# Fitting an antibody to an acyl carrier protein

How can an antibody hold a surface where greasy side chains lie beside charged ones? It has to cover the nonpolar groups without stranding the polar groups, which give up water when buried. That is the problem posed by this largely helical site on an acyl carrier protein from Arenibacter.

Target: MKESIIQFIKSEISNKKLEDINGDEMLFDSGIIDSLGIMRLIAFIENESQEKIPYQDLTVENFSTVNRIVAYLSHKS

Starting antibody Fv: VH: EVQLAESGGGLVQPGGSLRLSCAASGFSFGVYQMHWVRQVTGNGLEWVSTINARGTTSYSDSVKGRFTVSRENAKNALFLQINGLRAGDTAVYYCARAEYIGFRYLDLWGRGTLVTVSS VL: DIQMTQSPSSLSASLGDRVTITCRASQTIDDDLNWYQQKPGKAPKLLIYGASILQIGVPSRFSGSGSGTDFTLTISSLQPEDFATYYCQQGLIGSPLTFGQGTRLEIK

Structure prediction before any mutation:
């Protein structure tokens, strides 16, 4: 899941060519993802996991970095 | 417990300065966008300033050039330097945490700190 | 900046009443509208975000509706703890936050 999220960000969301994304790197304050990109990432995750993410879980705590997203998804399962 | 606590308010003369502080606890402060919002007694809420996790700032037109927002993520602290104070700056100053995945809203507020500019 | 206009400015109501407060934006803000409750001497408390989504812990008698420019907060059966001032606030990303002027709800 972590690797597929990183590849999706690199290929489909980021306007910049990125060699690597650190799992702890801030996704939306660093210029990697804008607001539209956040919604596309959420849709990708929902499609891959086959689960809807509740609105109350769409938080900066859960979604600000790739490592946080992976940790959130691990607790959901 | 998850909370915000403001301090540093007080009585100040016109043209004076204060430094407001906001202590965060119980959450990952460094990843959150933070706001200052003020409320003049008997009046509504007015947005003052925003600082994102990276330190990029923005200000309302009413405070631009006089106020400076900053943060120290290692100390879970948000600051507002308020200079050139006027009677219209008399207010309760709140710090607030923003959620903004999907929607932007202020889900956590401090109790506020009162700034009074003497007449 | 996006102007937010609330109405009414104040209203009086009895326990058990259905109360409706409206908020209008000077331009479309899609669903990016939030509602806050503030009791005297307290900080604002988030009630509703994204026009209609209840914050965790908010009683189901509160509901929000609308999109674009016109939004409504409804309290279906007024309780004693609901006497407060209510604010709308637009949260459109990329725009400065702006609040409505508030609606004071008082007991009749």
């Amino acid at each position: 899941m972590k690797e597929s999220i990183i590849q999706f960000i690199k290929s489909e969301i980021s306007n910049k060519k990125l060699e690597d994304i650190n799992g702890d790197e801030m996704l939306f304050d660093s210029g990697i993802i804008d607001s539209l990109g956040i919604m596309r990432l959420i849709a990708f995750i929902e499609n891959e996991s086959q689960e809807k993410i509740p609105y109350q879980d769409l938080t900066v705590e859960n979604f600000s970095t790739v490592n946080r997203i992976v940790a959130y998804l691990s607790h959901k399962s | 417990e998850v909370q915000l606590a403001e301090s540093g308010g007080g009585l100040v003369q016109p043209g004076g300065s204060l430094r407001l502080s906001c202590a965060a606890s119980g959450f990952s402060f460094g990843v959150y966008q933070m706001h200052w919002v003020r409320q003049v007694t008997g009046n509504g809420l007015e947005w003052v300033s925003t600082i994102n996790a990276r330190g990029t700032t923005s200000y309302s037109d009413s405070v631009k050039g006089r106020f400076t927002v900053s943060r120290e993520n290692a100390k879970n602290a948000l600051f507002l330097q308020i200079n050139g104070l006027r009677a219209g700056d008399t207010a309760v100053y709140y710090c607030a945490r923003a959620e903004y995945i999907g929607f932007r809203y202020l889900d956590l507020w401090g109790r506020g700190t009162l700034v009074t500019v003497s007449s | 900046d996006i102007q937010m206009t609330q109405s009414p400015s104040s209203l009086s109501a009895s326990l058990g009443d259905r109360v409706t407060i409206t908020c209008r934006a000077s331009q479309t803000i899609d669903d990016d509208l939030n509602w806050y409750q503030q009791k005297p001497g307290k900080a604002p408390k988030l009630l509703i975000y994204g026009a209609s989504i209840l914050q965790i812990g908010v009683p189901s008698r509160f509901s929000g509706s609308g999109s674009g420019t016109d939004f409504t907060l409804t309290i279906s059966s007024l309780q004693p703890e609901d006497f407060a001032t209510y604010y709308c606030q637009q949260g459109l990303i990329g725009s400065p936050l702006t609040f409505g002027q508030g609606t004071r709800l008082e007991i009749k």

Every structure here is computed, and the effect of each mutation is inferred from those predictions rather than measured. H: and L: mark the antibody's heavy and light chains, each numbered sequentially, and unprefixed residues belong to the target. Each step mutates the parent sequence, meaning the best design so far.

## Step 1: H:A98F

Problem: What does H:A98F do by placing an aromatic ring at the base of CDR-H3?

Solution: It brings a predicted gain and enters the parent sequence. Alanine and phenylalanine both only graze V60, and H:Y100 loses its hydrogen bond to D29, so the contacts do not explain the benefit.

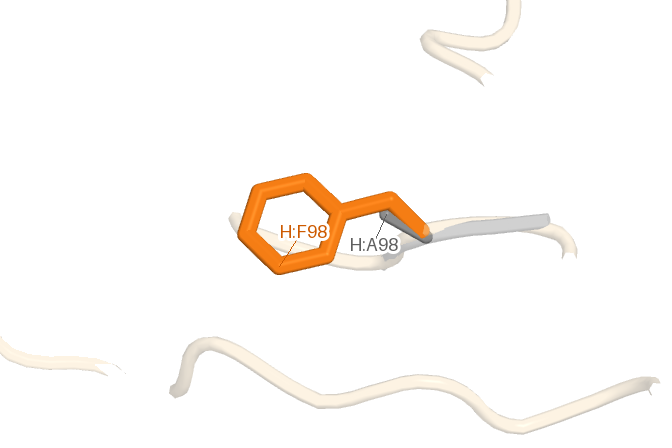
H:A98F has no target residue near enough to draw; close-ups show the old side chain in gray, the new in orange and target residues in blue. Only one of the repeated predictions is pictured each time, with dashes for its possible hydrogen bonds; only those that persist from model to model count as bonds in the text.

## Step 2: H:Y100G

Problem: What happens when H:Y100G removes a whole side chain from CDR-H3?

Solution: The predicted effect is neutral, and tyrosine stays. Its ring rests against F28, I38 and V60, whereas glycine merely brushes the last two. The ring apparently contributes little overall, despite its contacts.

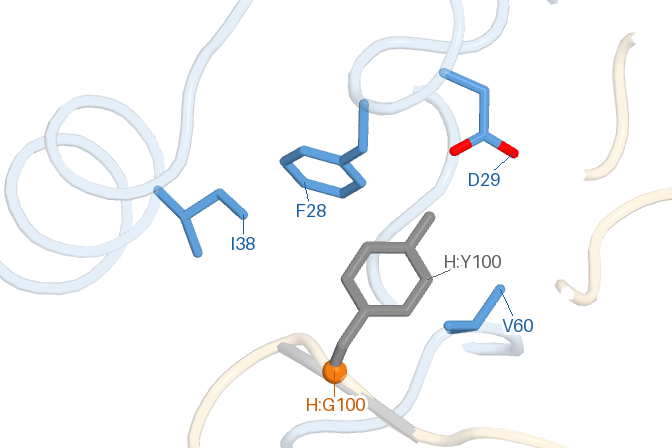
H:Y100G with F28, D29, I38 and V60.

## Step 3: H:E99G

Problem: How does the neighboring CDR-H3 position respond to glycine, in H:E99G?

Solution: A large predicted loss rules it out. Glutamate lies against T59 and hydrogen-bonds to the V60 backbone. Glycine keeps no stable contact, and the antibody adopts a different pose. The glutamate probably fixes the loop's position, though added backbone flexibility may also matter.

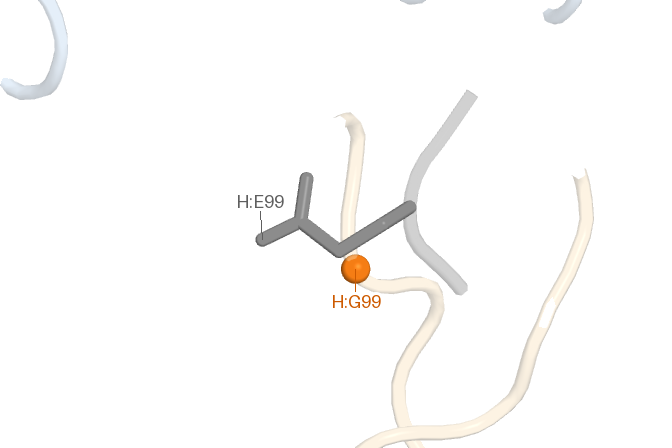
H:E99G, superimposed, with no target residue in drawing range.

## Step 4: H:Y100R

Problem: How does a long, positively charged side chain fare in CDR-H3, with H:Y100R?

Solution: The predicted effect is strongly negative, so the parent sequence stands. Tyrosine sits against F28, I38 and V60, but the arginine variant cannot be placed with confidence. Since glycine is tolerated, losing the ring is an unlikely cause. Forcing a bulky charge among nonpolar groups is more plausible.

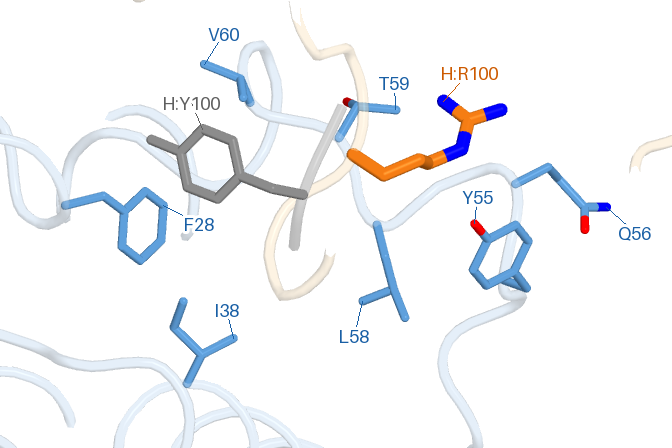
H:Y100R with F28, I38, Y55, Q56, L58, T59 and V60.

## Step 5: H:A53S

Problem: What follows when H:A53S adds a hydroxyl to CDR-H2?

Solution: The result is a predicted gain, and serine is carried forward. It keeps alanine's backbone hydrogen bond to D29 and adds another through its side chain. H:Q33 also bonds to D29, while H:V31 meets R68 and L:I93 meets S35. A small donor seems well matched to this aspartate.

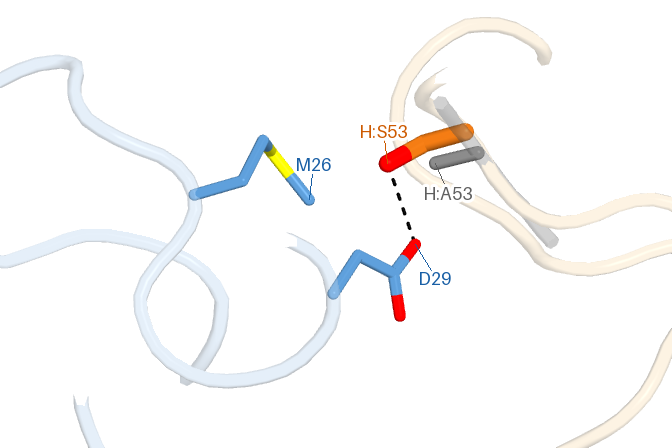
H:A53S with M26 and D29.

## Step 6: L:Y49F

Problem: What comes of removing a hydroxyl from the light-chain framework with L:Y49F?

Solution: The prediction is essentially unchanged, and the mutation is set aside. Phenylalanine settles against Y55 and Q56, which tyrosine only skims, but L:I93 loses S35. Closer packing here brings no net advantage.

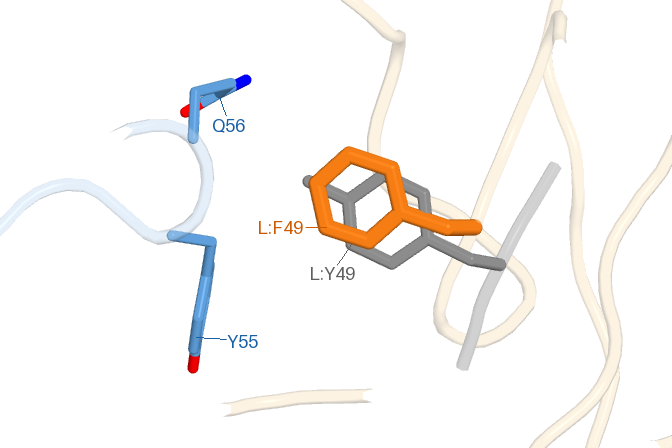
L:Y49F with Y55 and Q56.

## Step 7: H:S28K

Problem: What does lysine do in CDR-H1, introduced by H:S28K?

Solution: It causes a large predicted loss and is dropped. Serine hydrogen-bonds to E61 and R68. Lysine ends up faintly touching S11 and E12 in a different pose. It might seem a good partner for E61, but its length, and its like charge beside R68, probably disrupt the arrangement.

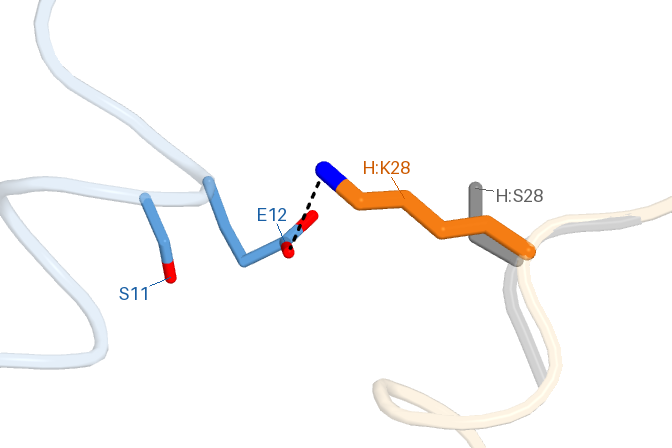
H:S28K, superimposed, with S11 and E12.

## Step 8: H:S53H

Problem: How does a larger polar group perform in CDR-H2, with H:S53H?

Solution: The predicted effect is negative, and serine remains. Histidine leans on M26 and D29 but makes neither of serine's hydrogen bonds. H:Q33 and H:N52 also lose their contacts with D29, and L:I93 leaves S35. The ring likely crowds a spot that alanine and serine fit.

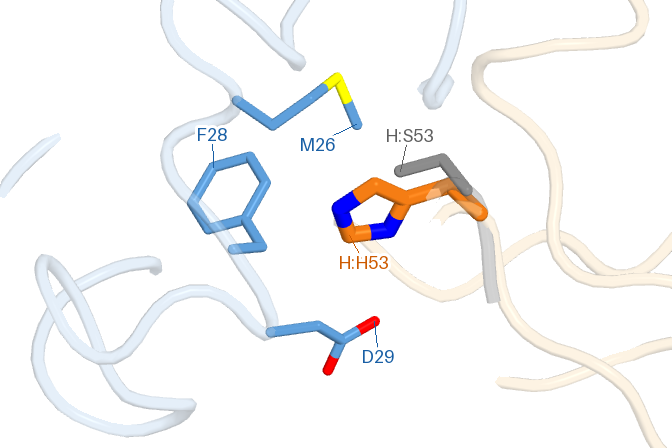
H:S53H with M26, F28 and D29.

## Step 9: H:R54I

Problem: What is the effect of H:R54I, which trades a charge in CDR-H2 for a branched hydrocarbon?

Solution: A predicted gain makes this the new parent sequence. Arginine lies against M26 and D29 without hydrogen-bonding to either. Isoleucine covers D29 and S30, and H:S53 now reaches M26. A compact side chain may supply the packing without the cost of partly burying a charge.

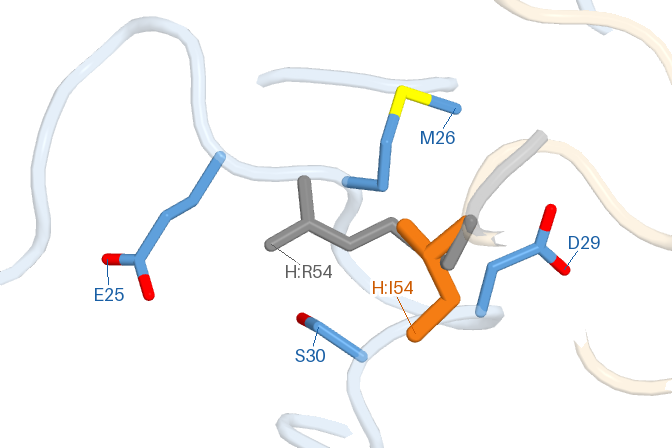
H:R54I with E25, M26, D29 and S30.

## Step 10: H:F103E

Problem: What happens when H:F103E replaces a CDR-H3 ring with an acid?

Solution: The predicted loss is large, and phenylalanine is retained. Its ring rests on Y55, while glutamate finds no lasting partner. The pose shifts, and both H:S28 and H:Y32 lose their hold on E61. The aromatic contact appears to steady distant parts of the interface.

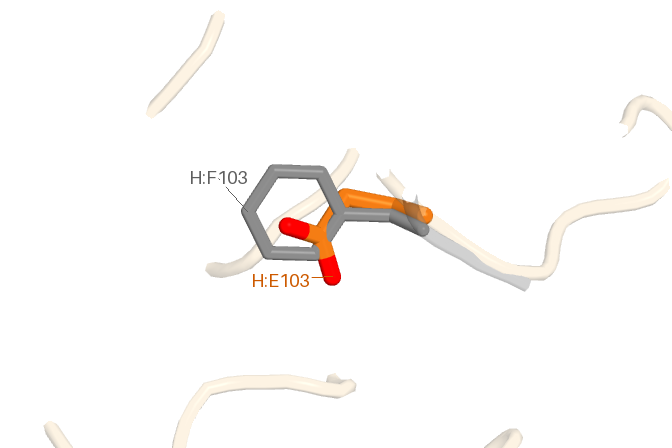
H:F103E, superimposed, with no target residue in drawing range.

## Step 11: H:Y32L

Problem: How does an aliphatic side chain compare with an aromatic one in CDR-H1, in H:Y32L?

Solution: Leucine has a strongly negative predicted effect and is not kept. Tyrosine packs against V60 and E61 and hydrogen-bonds to the E61 backbone. With leucine, no reliable pose emerges, suggesting that nonpolar bulk alone is insufficient.

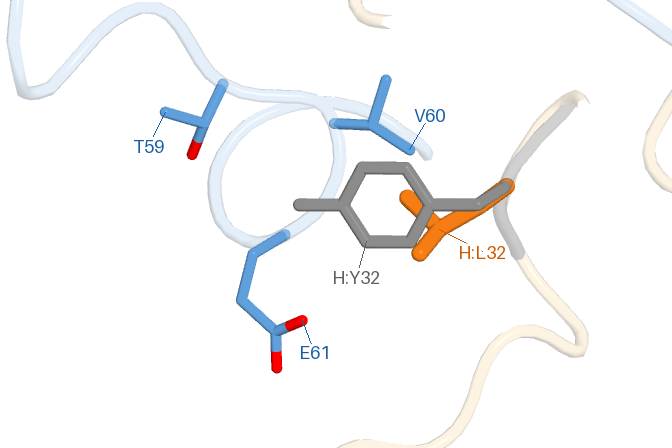
H:Y32L, superimposed, with T59, V60 and E61.

## Step 12: L:Y49I

Problem: What does L:Y49I do by taking the ring out of this framework position?

Solution: The predicted effect is negligible, so tyrosine stays. Its faint contacts with Y55 and Q56 disappear, while H:Q33 gains packing against D29. With phenylalanine also neutral, this position looks peripheral.

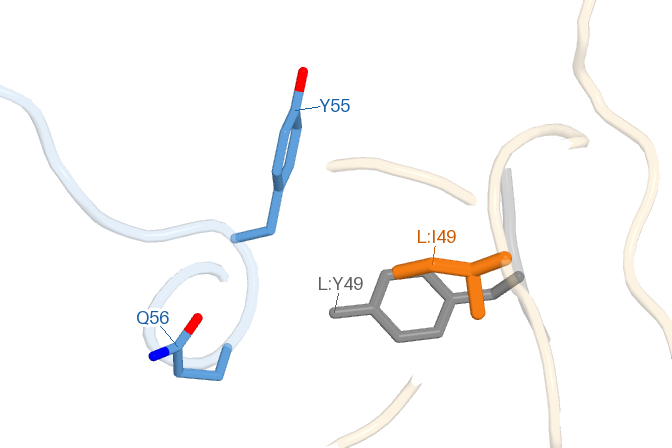
L:Y49I with Y55 and Q56.

## Step 13: H:Y100Q

Problem: How does an uncharged amide fare in CDR-H3, with H:Y100Q?

Solution: Glutamine gives a predicted gain and joins the parent sequence. It gives up tyrosine's packing on I38 and V60, keeps F28 and hydrogen-bonds to D29. H:Q33 loses its own bond to D29, while the H:S28 backbone gains one to E61. Taken with glycine and arginine, this suggests that bulk is optional here and a neutral donor is useful.

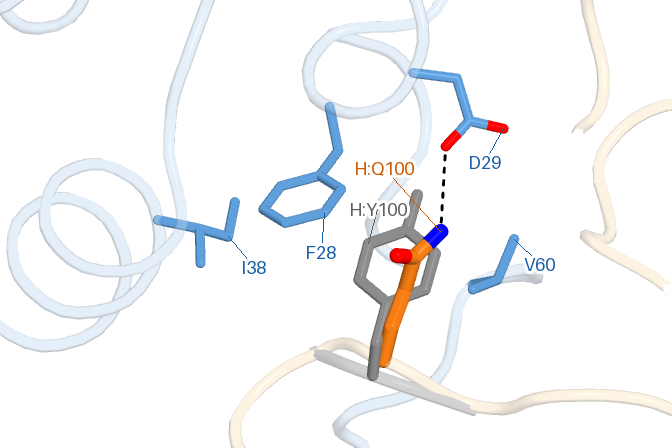
H:Y100Q with F28, D29, I38 and V60.

## Step 14: H:Y32T

Problem: What results when H:Y32T puts a short, hydroxyl-bearing side chain in CDR-H1?

Solution: The outcome is a large predicted loss, leaving the parent sequence in place. The model finds no dependable pose once tyrosine's contacts with V60 and E61 are removed. Leucine lacks a hydroxyl and threonine lacks reach, so the position may need both tyrosine's ring and its distant hydroxyl.

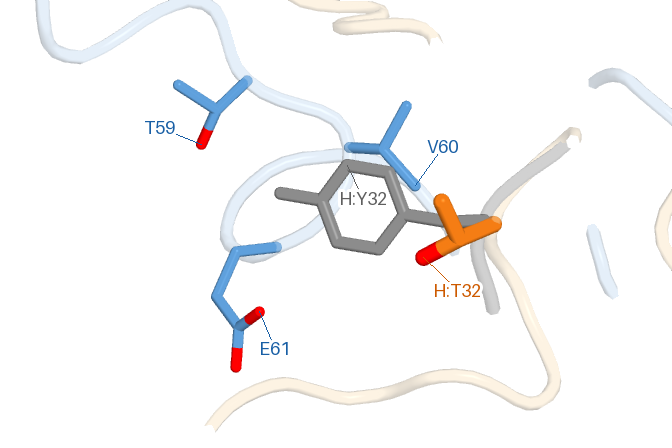
H:Y32T, superimposed, with T59, V60 and E61.

## Step 15: H:S28T

Problem: What difference does an extra methyl group make to CDR-H1, in H:S28T?

Solution: There is no clear predicted change, and serine is kept. Threonine preserves the backbone and side-chain hydrogen bonds to E61, but packs against R68 instead of bonding to it. Unlike lysine, either small alcohol seems to fit.

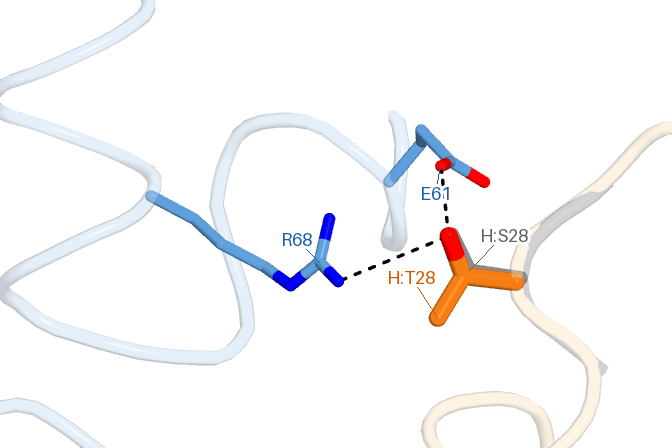
H:S28T with E61 and R68.

## Step 16: L:I56T

Problem: What follows from making CDR-L2 more polar with L:I56T?

Solution: The predicted effect is neutral, and the mutation is not adopted. Both side chains only brush Q56, probably too lightly for their chemistry to matter.

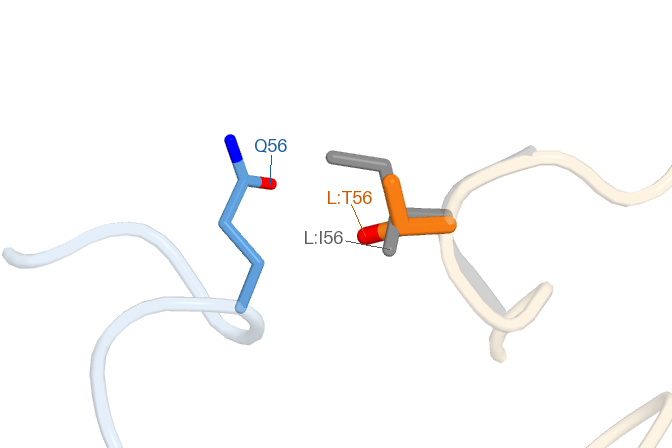
L:I56T with Q56.

## What this target wants

The best design comes from step 13 and carries H:A98F, H:A53S, H:R54I and H:Y100Q. Its modelled interface is confident, and its predicted gain over the start is large.

Final design: VH: EVQLAESGGGLVQPGGSLRLSCAASGFSFGVYQMHWVRQVTGNGLEWVSTINSIGTTSYSDSVKGRFTVSRENAKNALFLQINGLRAGDTAVYYCARFEQIGFRYLDLWGRGTLVTVSS VL: DIQMTQSPSSLSASLGDRVTITCRASQTIDDDLNWYQQKPGKAPKLLIYGASILQIGVPSRFSGSGSGTDFTLTISSLQPEDFATYYCQQGLIGSPLTFGQGTRLEIK

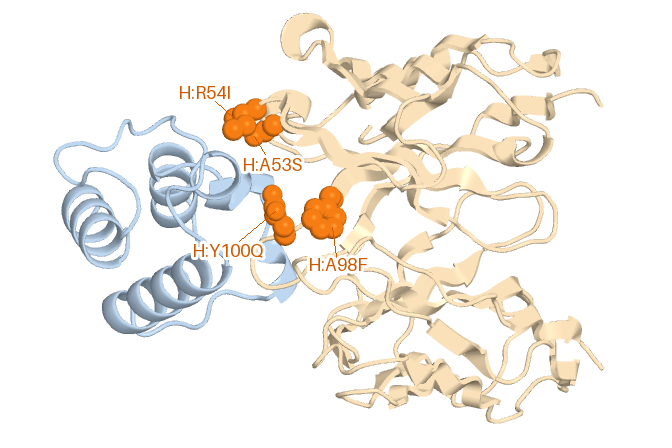
The whole final complex, with the target pale blue, the antibody pale orange and the side chains that differ from the start as orange spheres.

The predictions favor a heavy-chain interface built on three anchors: tyrosine at H:32 against V60 and E61, glutamate at H:99 bonding to the V60 backbone, and phenylalanine at H:103 against Y55. H:I101 lies against I38, L58, T59, V60 and F63, and H:V31 against M26, V60 and R68, though neither is tested by mutation.

Around D29, the predictions favor neutral donors, serine at H:53 and glutamine at H:100, with nonpolar isoleucine alongside at H:54. Serine or threonine suits H:28, between E61 and R68. Phenylalanine is preferred to alanine at H:98 for reasons the contacts leave open, while L:49 and L:56 are indifferent to the changes tried.

The predictions argue against long positive side chains at H:28 and H:100, a ring at H:53, and replacements that strip an anchor of its packing or hydrogen bond.